# Reading a nanobody–ClgR interface through its substitutions

The target is the transcriptional regulator ClgR from Microbacteriaceae, possibly a single domain of it.

Target sequence: MVLVRQEIGDVLRDFRLQKGRTLRQVASKASVALGYLSEVERGQKEASSEILASVADALDTPISVIMREVGDRLAVIEGLNPIPDTIPDDLVAGFDSDLIAR

Starting nanobody, numbered sequentially along the chain: QVQLQESGGGLVQAGESLRLSCAASGGTSSIYIMGWFRQAPGKEREFVASIVWSSGRTYAMDFVKGRFTISRDNSKNTLYLQMNSLKPEDTAVYYCAASNGPTGIARADKYDYWGQGTQVTVSS

A model of the two together, with the target as the first chain:
Amino acid sequence: MVLVRQEIGDVLRDFRLQKGRTLRQVASKASVALGYLSEVERGQKEASSEILASVADALDTPISVIMREVGDRLAVIEGLNPIPDTIPDDLVAGFDSDLIAR
Amino acid sequence: QVQLQESGGGLVQAGESLRLSCAASGGTSSIYIMGWFRQAPGKEREFVASIVWSSGRTYAMDFVKGRFTISRDNSKNTLYLQMNSLKPEDTAVYYCAASNGPTGIARADKYDYWGQGTQVTVSS
Repeated sequence: MVLVRQEIGDVLRDFRLQKGRTLRQVASKASVALGYLSEVERGQKEASSEILASVADALDTPISVIMREVGDRLAVIEGLNPIPDTIPDDLVAGFDSDLIAR
Repeated sequence: QVQLQESGGGLVQAGESLRLSCAASGGTSSIYIMGWFRQAPGKEREFVASIVWSSGRTYAMDFVKGRFTISRDNSKNTLYLQMNSLKPEDTAVYYCAASNGPTGIARADKYDYWGQGTQVTVSS
């Protein structure tokens, strides 16, 4: 069984570490308790959508970027290849490329 | 800027092991994720495994779990893929890839830098 809260926590931690921020810095900026954020990152608590938005703002990262990365990681765990952003060439060849680009 | 060079490929018999290496050079301090992809003849390139550089967290596809281990050596800016219990189905060109963007753990279109590939051939 896939634990969505675990992957959300992992992604939040990875973005925080990539930006060189401490738990205390992010928790303070997001106005959440330090221990609460720690439990969220470890997948032991599920953060509400409001808390996720506040943490994303504290990381200077759009929530959509965070959730897309969560989805990509869940797809790997589910044994699925993540869907690319670009239209496959064979699909484009079946449509007028100028029409698609408009 | 970031340049990737794979090594360690070759011809082995089924059941044997290989260790692939990927040395990263140039602008490497900005790397967010590194990973391995593979492409068998006539097939699309597929994700094998990746590692988030800052945290060391790894992800691997089910078809290689228990057999392949991705790892890194930050002091050498080198990514490894330990490949155990190799099967003929593992025959492919293996590519090292890196991204300096904030996403792309398993999506080939999100990786900015690619090595030239190393051939792994597994005979029965």

All structures and substitution effects here come from calculation, and none was measured in an experiment.

## The CDR loops along the target's helices

The first design combines I33T in CDR1 with S54L in CDR2. The binder's I33 has no steady target contact, while S54 grazes the target's D14 and L17. Predicted affinity is essentially unchanged, so the starting sequence remains the baseline. Neither new side chain settles against the target, which may explain the indifference.

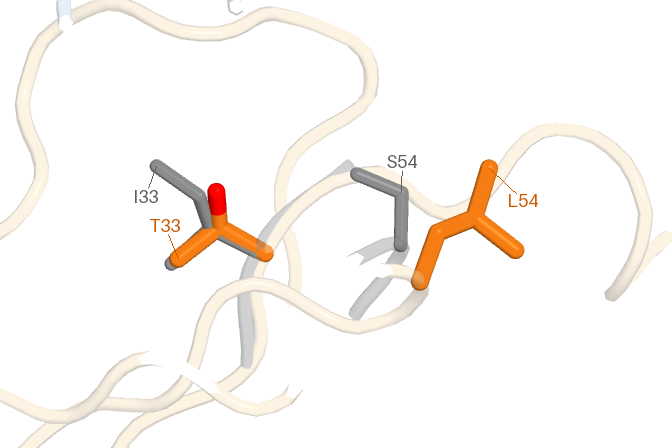
S54L and I33T, with the old binder overlaid on the new pose, old side chains in gray and new ones in orange; target residues, blue elsewhere, are too distant to draw. Throughout, dashed lines are the polar contacts of just the one model drawn; the description keeps to bonds found in a majority of the models.

Next come Y59Q in CDR2 and R107G in CDR3. Y59 hydrogen-bonds to the target's E7 and R73 and lies against R73. R107 forms salt bridges with the target's D72 and D85, and also contacts P82 and the I83 backbone. This design ranks worse and yields no reliable binding pose. Losing an aromatic ring and a positive charge could each hurt, but their effects cannot be separated.

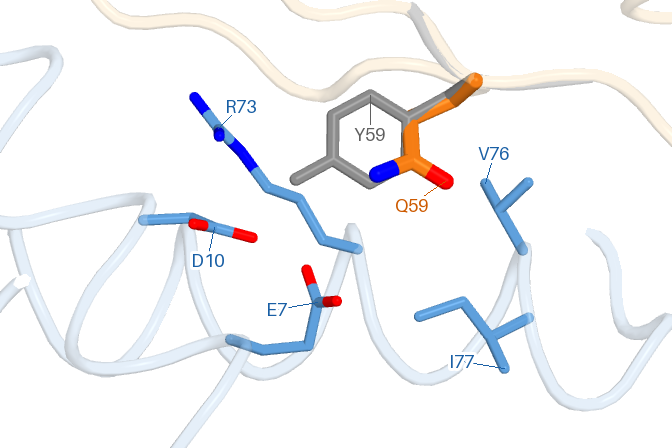
Y59Q overlaid on the earlier pose, near target residues E7, D10, R73, V76 and I77.

P102F and A106Q both alter CDR3, where P102 rests on the target's F15 and A106 on its P82. Predicted affinity increases, and both substitutions enter the baseline. F102 reaches the target's F15, Q18 and K19, while Q106 lies against D72 and V76 and hydrogen-bonds to the D72 backbone. Both larger side chains probably cover more of the helical surface, though either could account for the gain.

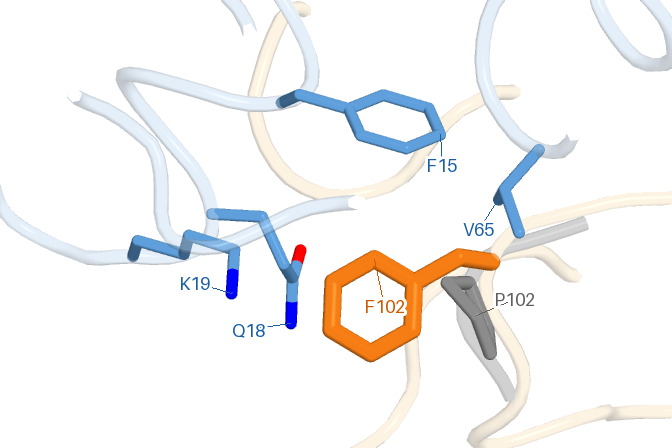
P102F with target residues F15, Q18, K19 and V65.

## CDR2 and CDR1 near target residues D10 to Q18

V52L lengthens a CDR2 side chain that sits against the target's D14. The design ranks far worse, and no dependable pose emerges. Leucine adds just one carbon, so a plausible reading is that the space between this loop and the target helix is already filled by valine.

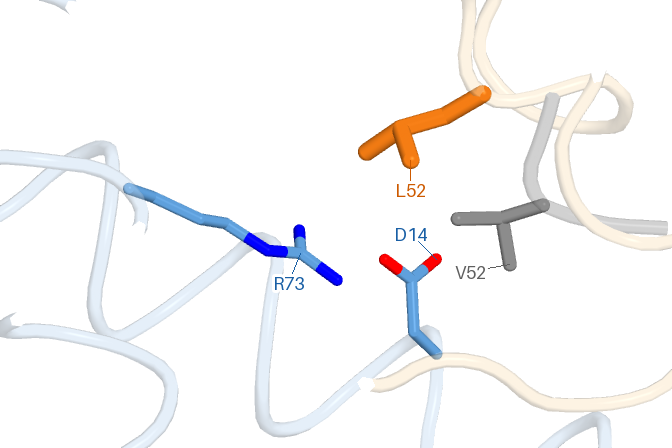
V52L with target residues D14 and R73.

S54L now appears alone, replacing the serine that brushes the target's D14 and L17. The calculation shows no real preference, and the baseline keeps serine. L54 does make a hydrophobic contact with the target's L17, but other contacts shift, and the binder's R57 no longer lies against the target's D10. The gains and losses may cancel.

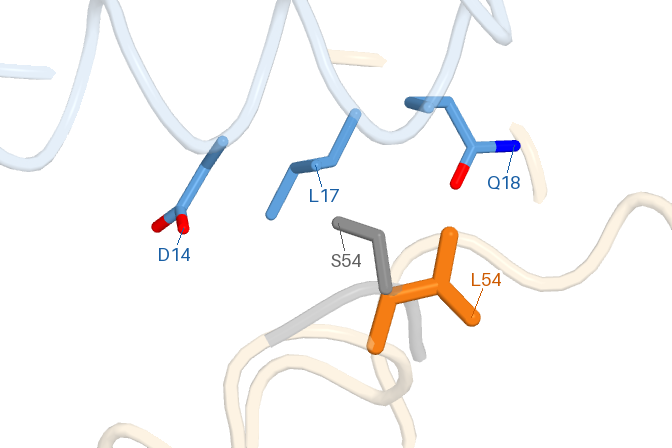
S54L with target residues D14, L17 and Q18.

Y32F removes the hydroxyl from a CDR1 tyrosine that, in this baseline, touches the target's Q18 and hydrogen-bonds to E69 and R73. The substitution is computed to be unfavorable. F32 lies against the target's D14 and Q18 but cannot form those hydrogen bonds, and the binder's V52 and S55 lose their contacts with D14. The hydroxyl probably helps position the ring between the target's helices.

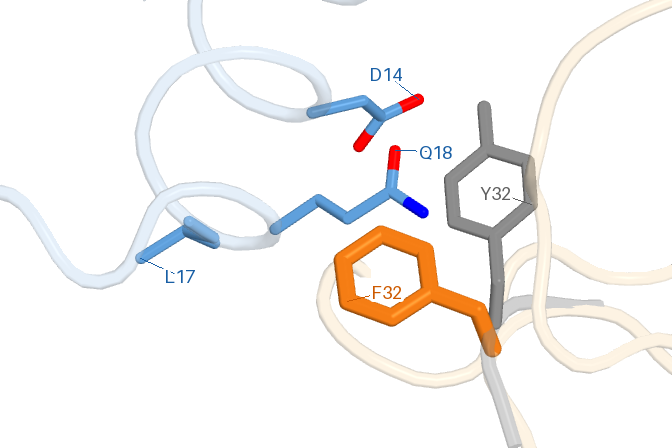
Y32F with target residues D14, L17 and Q18, the old binder overlaid on the new pose.

The following design pairs V52I with R57E in CDR2. V52 contacts the target's D14, and R57 forms a salt bridge with D10 while sitting near the like-charged R73. Predicted affinity decreases sharply, and the complex cannot be modelled with confidence. Glutamate would face the target's acidic E7, D10 and D14, and isoleucine may crowd position 52 as leucine seemed to. Either could be responsible.

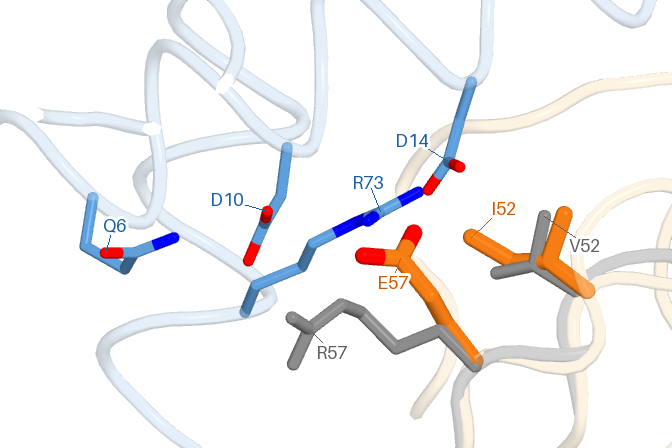
R57E and V52I overlaid on the earlier pose, near target residues Q6, D10, D14 and R73.

## The edges of the interface and the CDR3 contacts

D109R reverses the charge of a CDR3 residue that has no steady target contact in the current baseline. It is favored by the calculation and is carried forward. R109 lies against the target's D85, the binder's R107 regains a salt bridge with D72 that it had lost when P102F and A106Q came in, and F102 gains the target's V65. R109 forms no salt bridge itself, so the likely benefit is a better general charge match with this acidic loop.

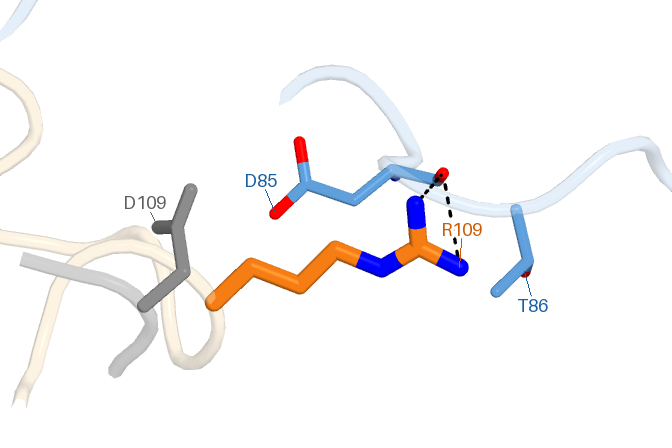
D109R with target residues D85 and T86.

I31S shrinks a CDR1 residue that only skims the target's Q18. Predicted affinity decreases by a large margin. S31 has no steady target contact, and its neighbors suffer: S30 loses a backbone hydrogen bond to the target's Q18, and Y32 loses F15 and its hydrogen bond to E69. Isoleucine probably supports the shape of CDR1, so a residue can matter with little direct contact.

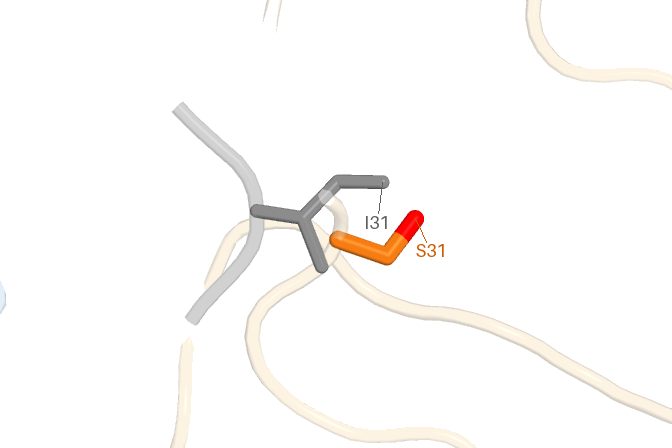
I31S, with no target residue near enough to be drawn.

F102P and R109E are tested together. F102 covers the target's F15, Q18, K19 and V65, and R109 touches D85. The pair ranks worse than the baseline. P102 contacts the target's D14, F15 and Q18 and makes a backbone hydrogen bond to R73, but gives up K19 and V65, while E109 puts a negative charge beside D85. Lost packing and repulsion are both plausible causes.

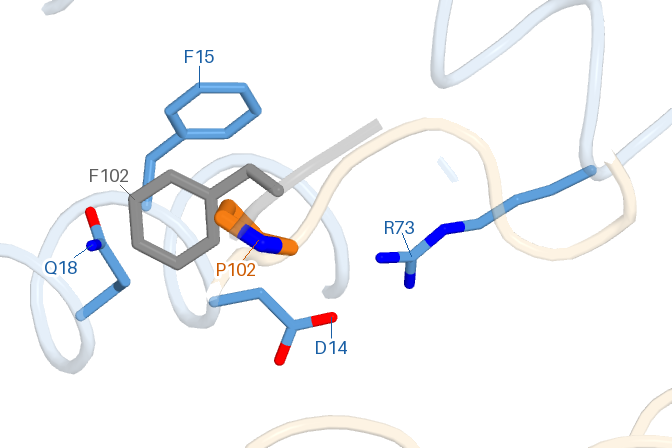
F102P with target residues D14, F15, Q18 and R73, the old binder overlaid on the new pose.

S29D introduces an acid at a CDR1 position with no steady target contact. Predicted affinity stays about level, and the baseline is unchanged. D29 also stays clear of the target, and the other contacts hold, suggesting that this position lies outside the interface.

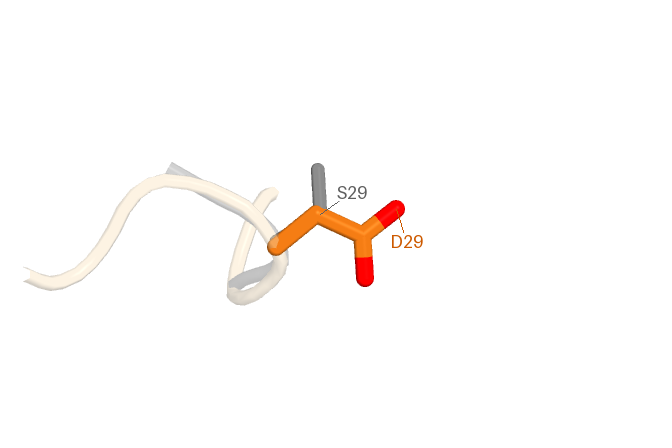
S29D, with no target residue within drawing range.

T103I and Q106R return to CDR3. T103 lightly touches the target's E69, while Q106 hydrogen-bonds to D72 and lies against D72, V76 and P82. The combination is strongly disfavored by the calculation. I103 still only grazes E69, and R106 forms a salt bridge with the target's D72, contacts V76 and I83, and hydrogen-bonds to the N81 backbone. These local contacts do not explain the drop. However, the binder's S30 and Y32 lose the same contacts as with I31S, so one or both substitutions may shift how the nanobody sits.

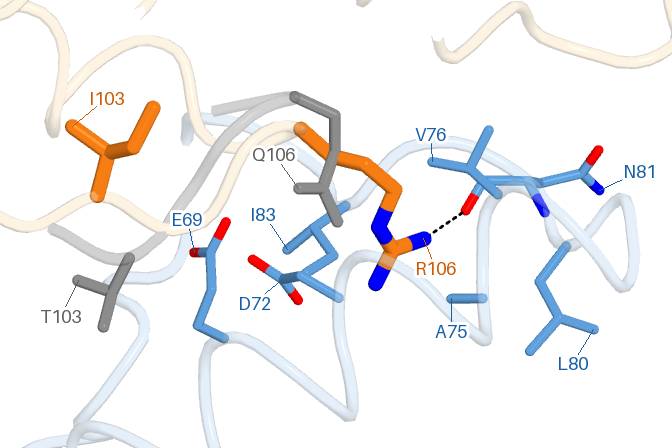
Q106R and T103I with target residues including E69, D72, V76, N81 and I83.

## Around the target's E69 to I77 helix

Y59N replaces the CDR2 tyrosine that hydrogen-bonds to the target's E7 and R73 and lies against R73 and I77. On its own, this substitution ranks far worse and leaves no trustworthy pose. Asparagine can hydrogen-bond, but it probably lacks both the reach and the flat surface needed here.

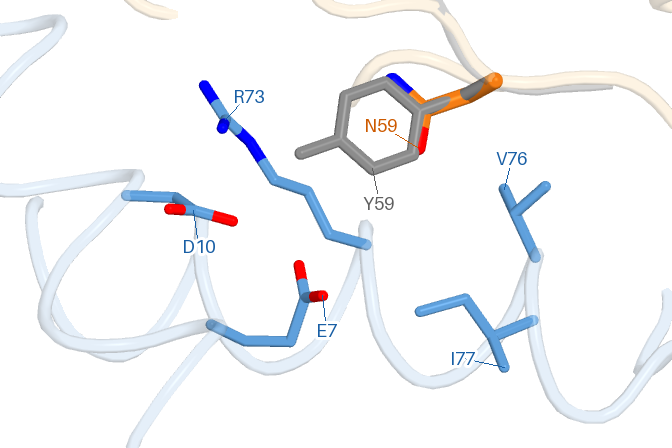
Y59N with target residues E7, D10, R73, V76 and I77.

Another design carries F102Y and R107N. F102 sits on the target's F15, Q18, K19 and V65, and R107 forms a salt bridge with D72. The result is computed to be unfavorable. Y102 keeps those contacts except V65, whereas N107 has no steady partner, and the binder's Q106 also lets go of D72. A loosened hold on D72 is a likely cause, although the added hydroxyl may contribute.

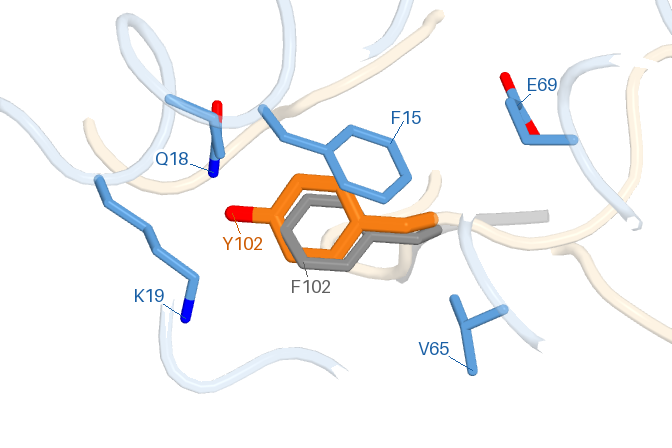
F102Y with target residues F15, Q18, K19, V65 and E69.

Y59M comes with T103K. Y59 links the target's E7, R73 and I77, while T103 just reaches E69. Predicted affinity decreases steeply, with no convincing pose. Methionine offers neither ring nor hydroxyl, consistent with the other losses at position 59. Lysine may also fit poorly at 103, despite the nearby acid.

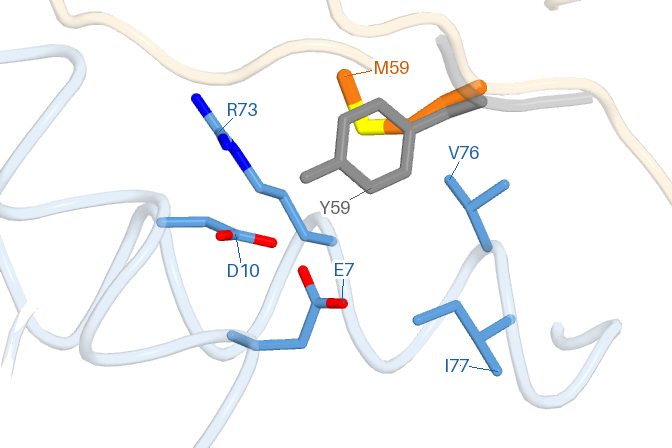
Y59M with target residues E7, D10, R73, V76 and I77.

R57D and G104Y change CDR2 and CDR3 together. R57 now forms salt bridges with the target's D10 and D14, though it is also near R13 and R73, and G104 skims E69 and D72. The design is computed to be highly unfavorable, and its pose is unresolved. Aspartate would face acidic partners, and tyrosine may be too bulky where glycine approaches the helix. Neither effect is isolated.

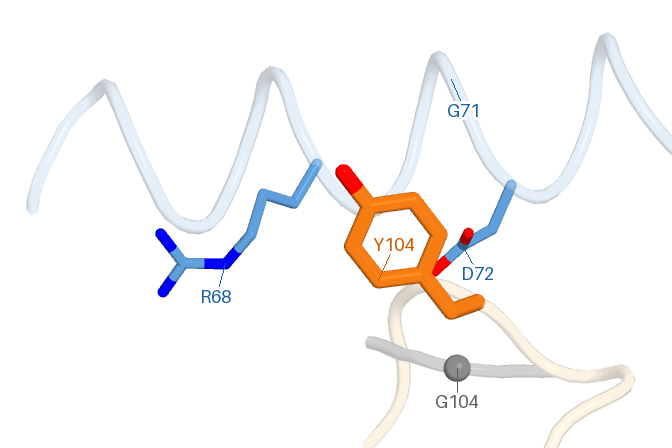
G104Y overlaid on the earlier pose, near target residues R68, G71 and D72.

## CDR1 and CDR2 beside the target's L17

I33V is combined with S54L. I33 has no steady target contact, and S54 brushes the target's D14, L17 and Q18. This design ranks better and becomes the baseline. L54 rests against the target's L17, V33 stays off the target, and the binder's Y32 gains packing against E69. Valine may let its neighbor Y32 settle more closely. S54L made little difference on earlier baselines, alone or with I33T, but I33V is never tested alone, so the gain belongs to the pair.

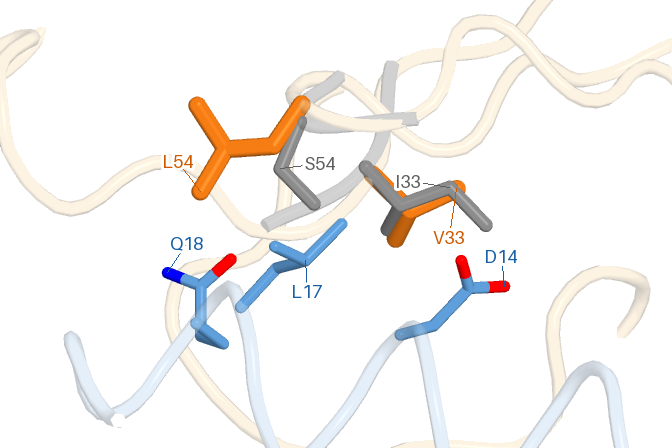
S54L and I33V with target residues D14, L17 and Q18.

## The interface as a whole

The best design carries I33V, S54L, P102F, A106Q and D109R. It ranks far better than the starting nanobody, and its predicted interface is moderately confident.

Final sequence: QVQLQESGGGLVQAGESLRLSCAASGGTSSIYVMGWFRQAPGKEREFVASIVWLSGRTYAMDFVKGRFTISRDNSKNTLYLQMNSLKPEDTAVYYCAASNGFTGIQRARKYDYWGQGTQVTVSS

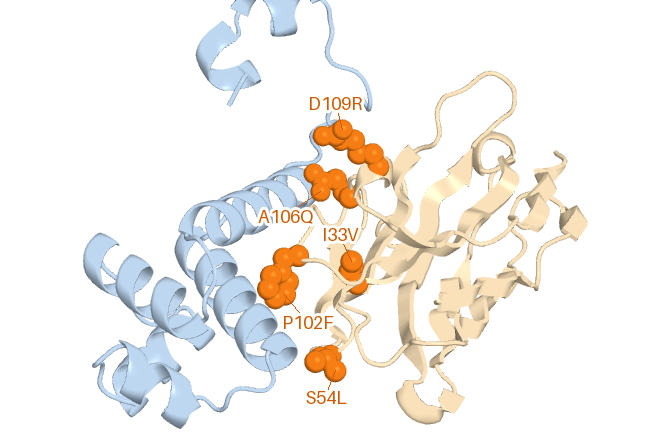
The final complex, with the target in pale blue, the binder in pale orange and the substituted side chains as orange spheres.

The predictions favor tyrosines at binder positions 32 and 59, where a ring supplies packing and a hydroxyl reaches the target's R73 along with E69 or E7, respectively. They also favor valine at 52, against the target's D14, and isoleucine at 31, apparently to support CDR1. Each of these four positions has a single substitution behind it.

For charge, the predictions favor arginine at 109 beside the target's D85. With less direct evidence, they support keeping R57 facing the target's D10 and D14, and R107 facing D72. Paired substitutions likewise support F102 over the target's F15 patch, Q106 against D72 and V76, and V33 together with L54 beside L17.

The calculations argue against enlarging binder residue 52, replacing Y59, removing the Y32 hydroxyl or shrinking I31 to serine. Acids at 57 or 109 and bulkier residues at 103 or 104 also look risky, though those substitutions appear only in pairs. Overall, the predicted preference is for aromatic packing on the target's helices and positive charge toward its acidic patches, without disturbing the CDR1 contacts.